The target is LexA, the SOS-response transcriptional repressor.

Target sequence: MTISRRLTEKLRTKGWSEGELSRRSGVPQPTINRIMSGESQSPRRPNVEKLAKALTVSPEWLLFGGPLDSNVEPGPAMKGRVPLISWVQAGDWSSQAEVRSHMNPEDWLPCPVSHGPRSYALRVRGESMYNPNGRQSFREGDLIYVDPDRRAINGSLVVVKIDGSQESTFKKLIIEGDERYLKALNPAWPNPIIPMDETVTICGVAIFKGEPL

Starting minibinder sequence: MSAFEKILKFLEEEGIEYEILEEKEKYIDVAIIEGGVELEFKVEKISDDELIIESYIDGRFKAEAFNVSLDDAISFIEWSYDLWREEIERRRRQ

The predicted pose of the binder on its target:
Amino acid sequence: MTISRRLTEKLRTKGWSEGELSRRSGVPQPTINRIMSGESQSPRRPNVEKLAKALTVSPEWLLFGGPLDSNVEPGPAMKGRVPLISWVQAGDWSSQAEVRSHMNPEDWLPCPVSHGPRSYALRVRGESMYNPNGRQSFREGDLIYVDPDRRAINGSLVVVKIDGSQESTFKKLIIEGDERYLKALNPAWPNPIIPMDETVTICGVAIFKGEPL
Amino acid sequence: MSAFEKILKFLEEEGIEYEILEEKEKYIDVAIIEGGVELEFKVEKISDDELIIESYIDGRFKAEAFNVSLDDAISFIEWSYDLWREEIERRRRQ
């Protein structure tokens, strides 16, 4: 998909004319017209940055495409927005570009810390990670922000998918030598520690937690 | 300078008055009070560039960043401060 198609799609979504985009971005309308008509397939970088800022997308996405992910935030001091997705989507999110290309996120949430372009948010469900007397605790409704490109290490909070399950789940990764385990933080959870084997895929590492929307 | 000293210096450079509620070798608890609303940061140091930081507004948990660099901790503080200012304005309008 070309920059012309991406611009056209975004204007349609926002309900903006080329003139409105010109006013919001500061890019002259004839310049926008040449890009949208296909006459300019390699627009100058400063203009791309202005257009991307106005459209709340990353300049990289505008130029080259890929997942609909904006690491460029409009408005106050935010590093980027990530899609709020389902636990079903999270299972395939990092491994399949087609899943991301068909995304229908519930919302786009600000993430104030450094994160990879495939990062997303999930709404915690259930009580497997609820431990209010512990160092870390997650209650139903909490928002966790997950980076699939972050290296998982001992103690990382991870989203994992188990073969045959429709939904991913949220656990603490324990690494002892060559042994790997998944731990539910809730001490009352029926099987709080489960060994990892080849049926388990780490989908991403949690990097940030916010209160419910 | 340590990570904690750099955080406090950032607050000072921004003109933000703060109070240290607790300070230990690997932990600091800092409060900012304005307009009757307290913004509190609890920072645990794993190393000078690996921090865990939490924010609270009037004692209520708001957010936590896991294992972040000092630069990301500063960004978290800025973001939390902006949310706190909005809360002060919201209360003023009520």

Every structure and binding outcome here is a computational prediction, and none comes from an experiment.

Problem: The first trial makes the edit F66E in the binder. F66, on strand 5, nestles among the target's F138, L157, A206, I207, F208 and K209, and forms a backbone hydrogen bond with I207. Does F66E favour predicted binding or disfavour it?

Solution: It strongly disfavours it, and no reliable binding pose emerges. The likely reason is that a charged carboxylate is costly to bury in this largely hydrophobic patch. The starting design remains the parent sequence, the best so far and the basis for the next edit.

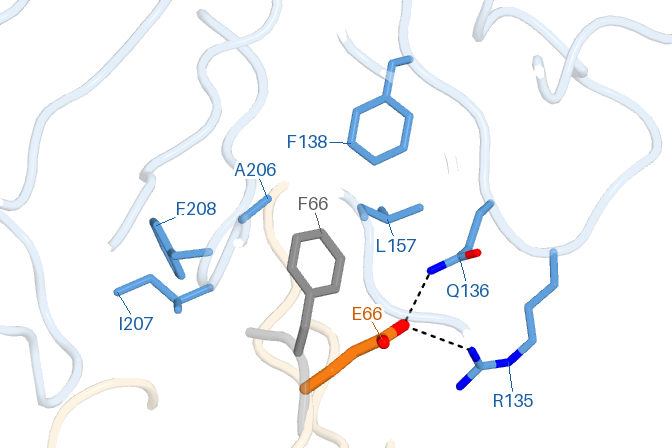
F66E near the target's F138, L157 and I207, with the old side chain gray, the new one orange and target residues blue. Here and below, any dashes link polar atoms that lie close in one sampled model; only those that persist from model to model count as bonds in the text.

Problem: Suppose we introduce R60Q, A63R, E64Y and F66L, all on strand 5. R60 has no lasting contact, A63 rests on the target's F208, and F66 fills the hydrophobic patch. E64 forms a salt bridge with the target's R135 and a backbone hydrogen bond with K209. What happens to predicted binding?

Solution: It decreases sharply, leaving no dependable pose. Lost charge pairing, crowding at position 63 or poorer filling of the patch could each contribute. The edits are dropped.

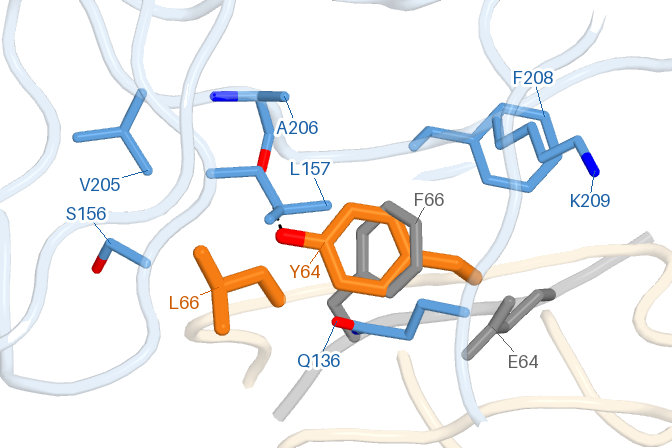
F66L and E64Y near the target's L157, F208 and K209.

Problem: W79, on helix 2, lies against the target's P112 and F208. Is the binder predicted to be worse than the parent sequence after W79F?

Solution: No, it is predicted to bind better, and W79F is kept. F79 now touches the target's P110 and P112. The smaller ring may fit these prolines more comfortably, enough to outweigh losing its F208 contact and the salt bridge from the binder's E54 to R135.

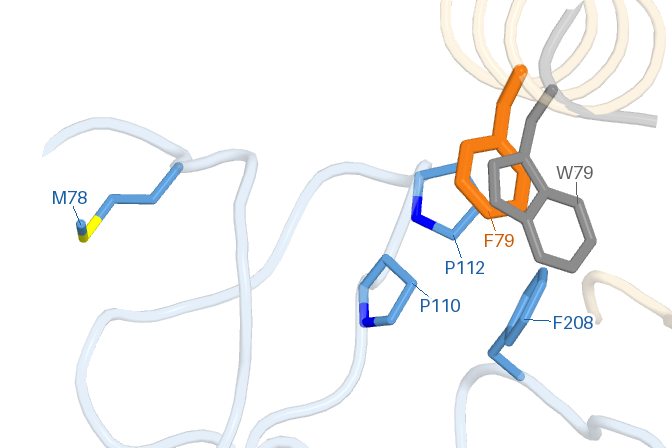
W79F beside the target's P110, P112 and F208.

Problem: K62, on strand 5, meets the target's E211 through packing, a salt bridge and a backbone hydrogen bond. Does the K62Y variant lose predicted affinity?

Solution: Yes, a great deal is lost. Y62 keeps only the backbone bond, and a new hydrogen bond from the backbone of the binder's N67 to the target's R150 does not compensate. A positive charge probably matters opposite E211, and K62 stays.

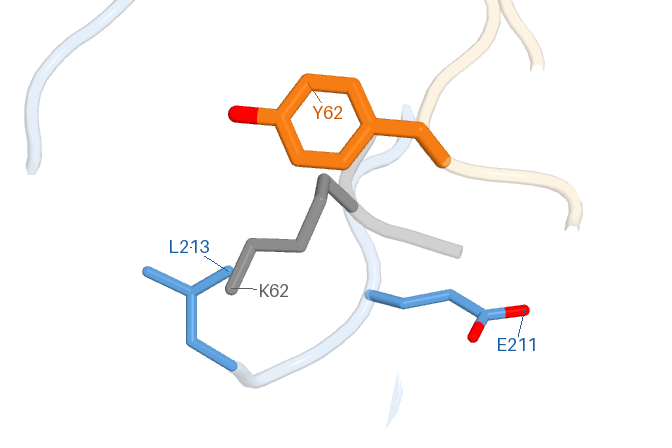
K62Y near the target's E211 and L213.

Problem: R60, on strand 5, now just grazes the target's E211. What is R60T likely to do to binding?

Solution: It is predicted to diminish it. T60 makes no lasting contact, and the binder's K62 gives up its salt bridge and packing with E211 to lean on the target's L213. R60 may help indirectly by supporting that charge pair, and it is retained.

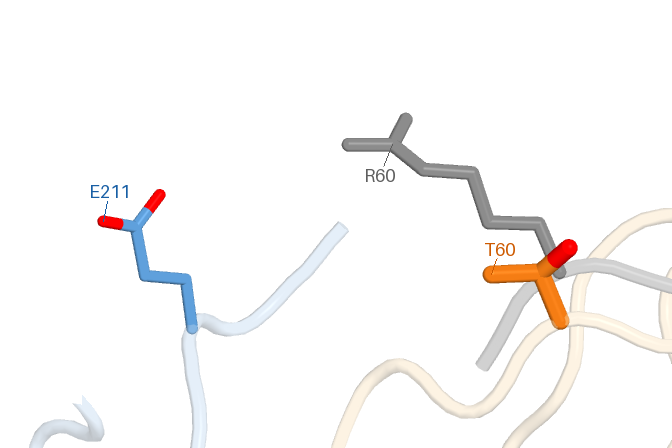
R60T near the target's E211.

Problem: D72, on helix 2, sits against the target's loop residues V113 and S114, hydrogen bonding to both the backbone and side chain of S114. Is predicted binding preserved, improved or reduced following D72S?

Solution: It is greatly reduced. S72 retains only the bond to the S114 backbone. Aspartate seems to have the reach and geometry to hold this loop in several ways at once, so D72 stays.

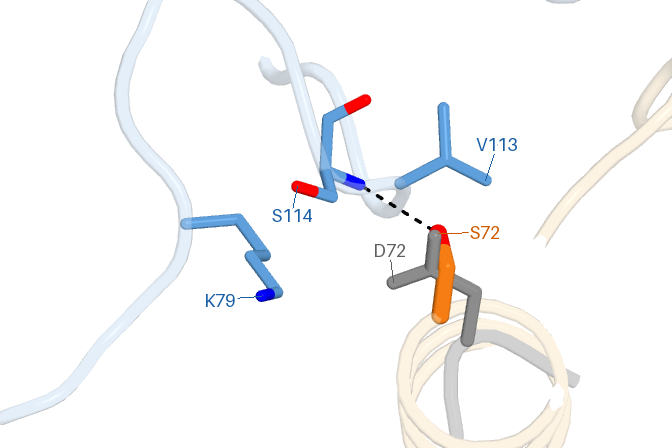
D72S beside the target's V113 and S114.

Problem: G35 lies in a binder loop with no regular contact with the target. Does G35D favour predicted binding or disfavour it?

Solution: It favours it, and G35D joins W79F in the parent sequence. D35 also stays clear of the target, so contacts do not explain the gain. Replacing a flexible glycine might steady the loop.

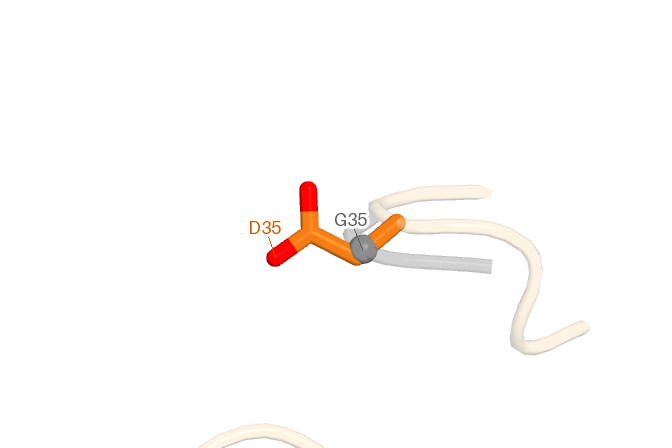
G35D, with no target residue close enough to be drawn.

Problem: Now take E50N, F66H, D72F and F76R together. E50, on strand 4, brushes the target's I153. F66 occupies the hydrophobic patch, D72 holds S114, and F76, on helix 2, contacts the target's F208. What happens to predicted binding?

Solution: It falls steeply, with no credible pose, and the set is discarded. Two hydrophobic contacts turn polar while D72's hydrogen-bonding group disappears, any of which might be responsible.

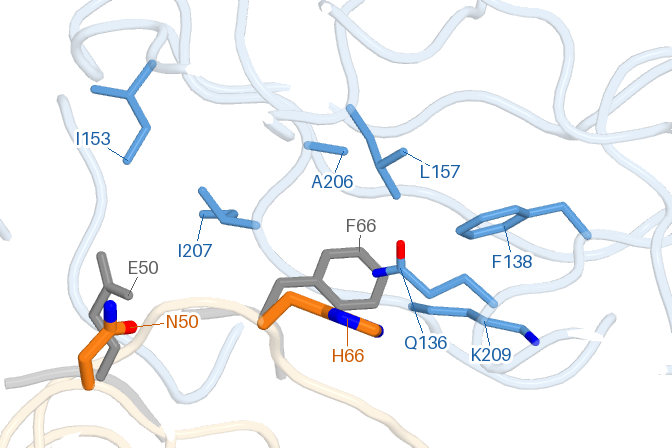
F66H and E50N laid onto the earlier design's pose, with the target's F138, I153 and L157.

Problem: This trial combines F61N, A63G, E64Y and D72F. On strand 5, F61 leans on the target's K209, A63 touches F208, and E64 bonds to the K209 backbone. D72 grips S114. Is the variant predicted to bind worse than the parent sequence?

Solution: Yes, much worse, and it cannot be placed on the target with confidence. Glycine may loosen the strand, and phenylalanine cannot make D72's side-chain hydrogen bonds, but the effects are not separable. None of the edits is kept.

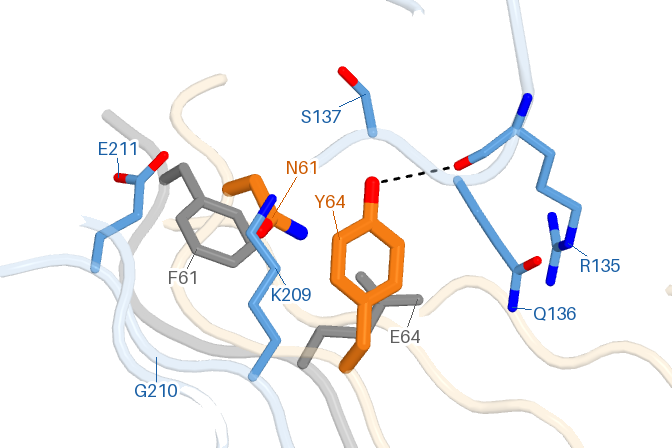
E64Y and F61N near the target's R135, K209 and E211.

Problem: Consider F61D, A65V, D72E and F79M. On strand 5, F61 contacts the target's K209 and A65 contacts F208. On helix 2, D72 holds S114 and F79 covers P110 and P112. Does this variant lose predicted affinity?

Solution: Yes, heavily, and no convincing pose remains. Glutamate keeps the charge at position 72 but may overreach, while two aromatic contacts are removed. The cause is unresolved, and the parent sequence stands.

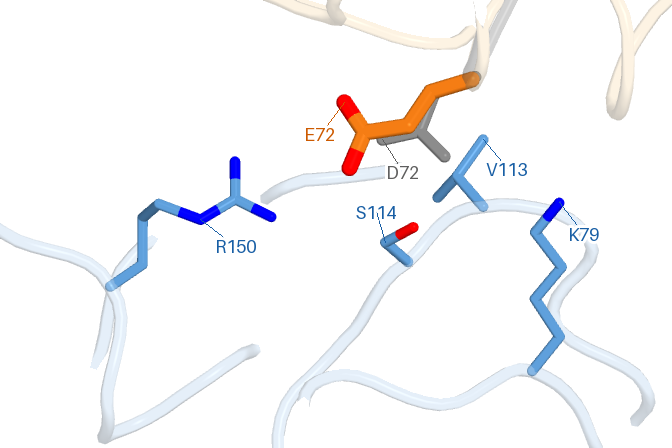
D72E laid onto the earlier design's pose, near the target's V113 and S114.

Problem: Next come E44D, A63N, L83E and R85Q. E44, on strand 3, forms a salt bridge with the target's R135, and A63 rests on F208. L83 and R85, on helix 2, have no persistent target contacts. What are these edits likely to do to binding?

Solution: They are predicted to enhance it, and all four are carried forward. D44 keeps the salt bridge, N63 still touches F208, and the binder's V68 gains contact with the target's V113. E83 and Q85 remain off the interface. The added packing may help, though no single edit can be credited.

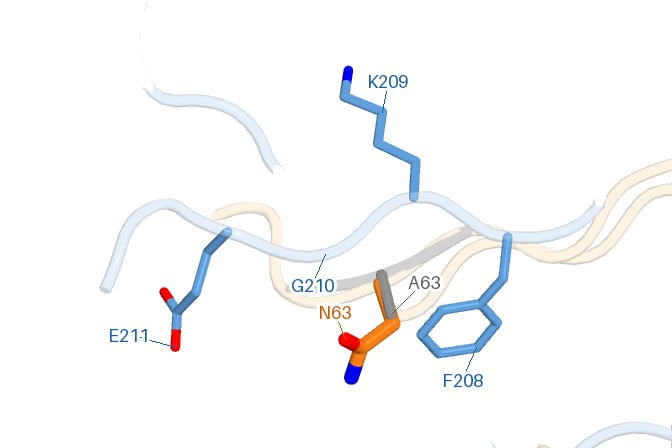
A63N near the target's F208 and K209, with the old binder laid onto the new pose.

Problem: E14, on helix 1, has no stable target contact. F61 and E64 meet the target's K209, through packing and backbone pairing respectively, and F66 sits in the hydrophobic patch. Is predicted binding preserved, improved or reduced following E14W, F61Y, E64M and F66W?

Solution: It is severely reduced, and the edits are rejected. W14 reaches the target's G26 and P28, Y61 bonds to the R135 backbone, and M64 adds contact with Q136. W66 keeps F66's partners and adds a hydrogen bond to the A206 backbone. However, the pose shifts and the binder's K62 loses its backbone bond with E211. The new contacts may come at the cost of good strand pairing.

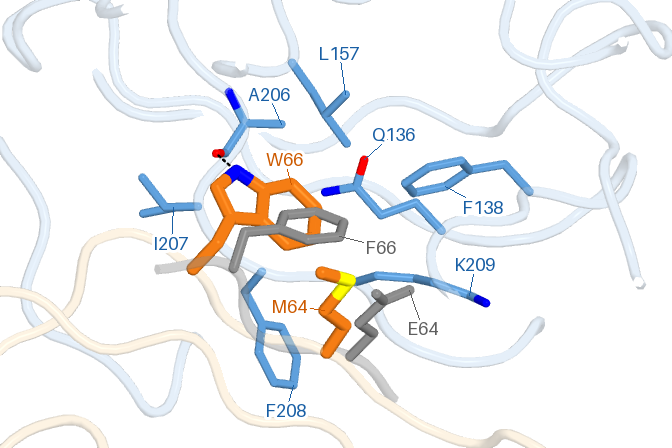
F66W and E64M among the target's Q136, F138, L157 and K209.

Problem: E64 pairs with the target's K209 backbone, A65 and F76 touch F208, and F66 fills the neighbouring patch. Does the combination E64R, A65R, F66Y and F76K favour predicted binding or disfavour it?

Solution: It markedly disfavours it, yielding no trustworthy pose. Positive charges arriving near the target's R135 and K209 may be repelled, and the hydrophobic cover over F208 is probably disrupted. The set is abandoned.

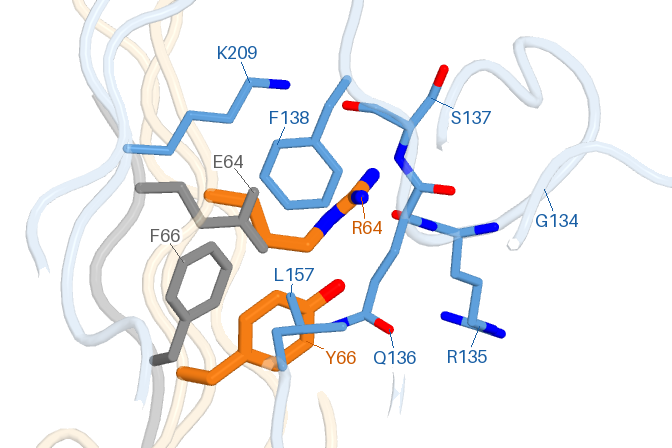
F66Y and E64R laid onto the earlier design's pose, with the target's R135, F138 and K209.

Problem: F79 lies against the target's P110 and P112. Suppose F79W restores the original residue. What happens to predicted binding?

Solution: It decreases substantially. W79 trades P110 for F208 while keeping P112, and the pose shifts. This agrees with the earlier swap and suggests that tryptophan is too bulky here. F79 stays.

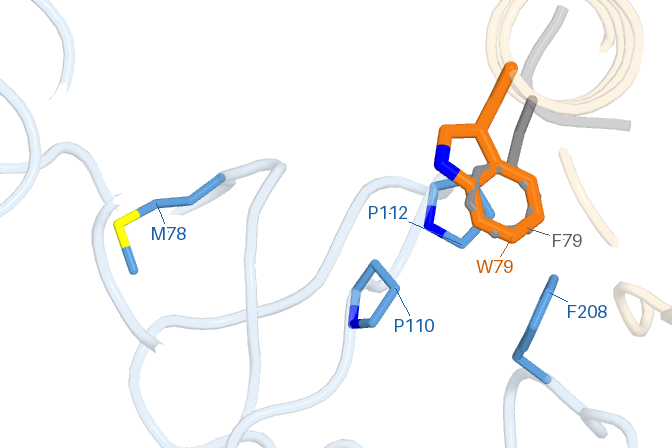
F79W beside the target's P110, P112 and F208.

Problem: A3, K6 and E13, on helix 1, and W84, on helix 2, all lack sustained target contacts. After A3L, K6E, E13D and W84L, is the binder predicted to be worse than the parent sequence?

Solution: No, predicted binding is better, and all four edits are adopted. The pose shifts, yet none of the new residues engages the target, so their contacts offer no explanation. Changes in helix packing or overall charge are possible causes.

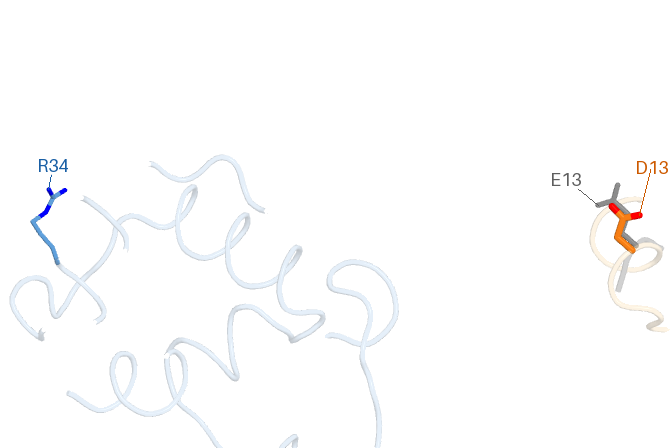
E13D with the target's R34.

Problem: D44 pairs with the target's R135, K62 with E211 and D72 with S114, while D82, on helix 2, has no regular partner on the target. Does a variant carrying D44E, K62L, D72F and D82P lose predicted affinity?

Solution: Yes, the loss is large, and no reliable pose is found. Two side chains that proved important in single edits are replaced, and proline may break the helix. Blame cannot be apportioned, and the parent sequence is unchanged.

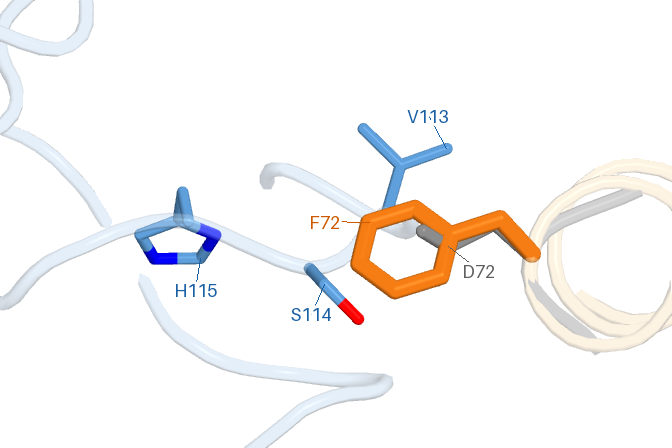
D72F laid onto the earlier design's pose, near the target's V113, S114 and H115.

The best design overall carries A3L, K6E, E13D, G35D, E44D, A63N, W79F, L83E, W84L and R85Q. It is predicted to bind far better than the start, with a confidently modelled interface.

Final sequence: MSLFEEILKFLEDEGIEYEILEEKEKYIDVAIIEDGVELEFKVDKISDDELIIESYIDGRFKNEAFNVSLDDAISFIEFSYDELQEEIERRRRQ

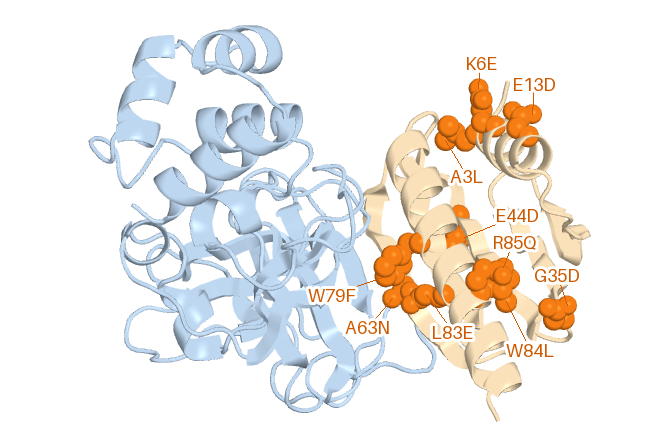
The whole final complex, with the target pale blue, the binder pale orange and side chains that differ from the start as orange spheres.

The predictions favour a binder whose strand 5 pairs backbone to backbone with the target's I207, K209 and E211. Phenylalanine at binder position 66 fills the hydrophobic patch around the target's F138 and L157. Every variant replacing it fares much worse, although only glutamate is tested alone. The binder's N63, A65 and F76 cover the target's F208, F61 lies against K209 and E211, and phenylalanine suits position 79 better than tryptophan beside the target's prolines.

Around this core, the predictions favour matched polar partners: lysine at 62, apparently supported by R60, for the target's E211, and aspartate at 72 for S114. The binder's acidic D44, E54 and E64 all pair with the target's R135 in the final model. Edits away from the interface can also help, for reasons that remain unclear. The predictions argue against burying charge in the hydrophobic patch, adding bulk at 79, removing the polar anchors, or replacing several core contacts at once.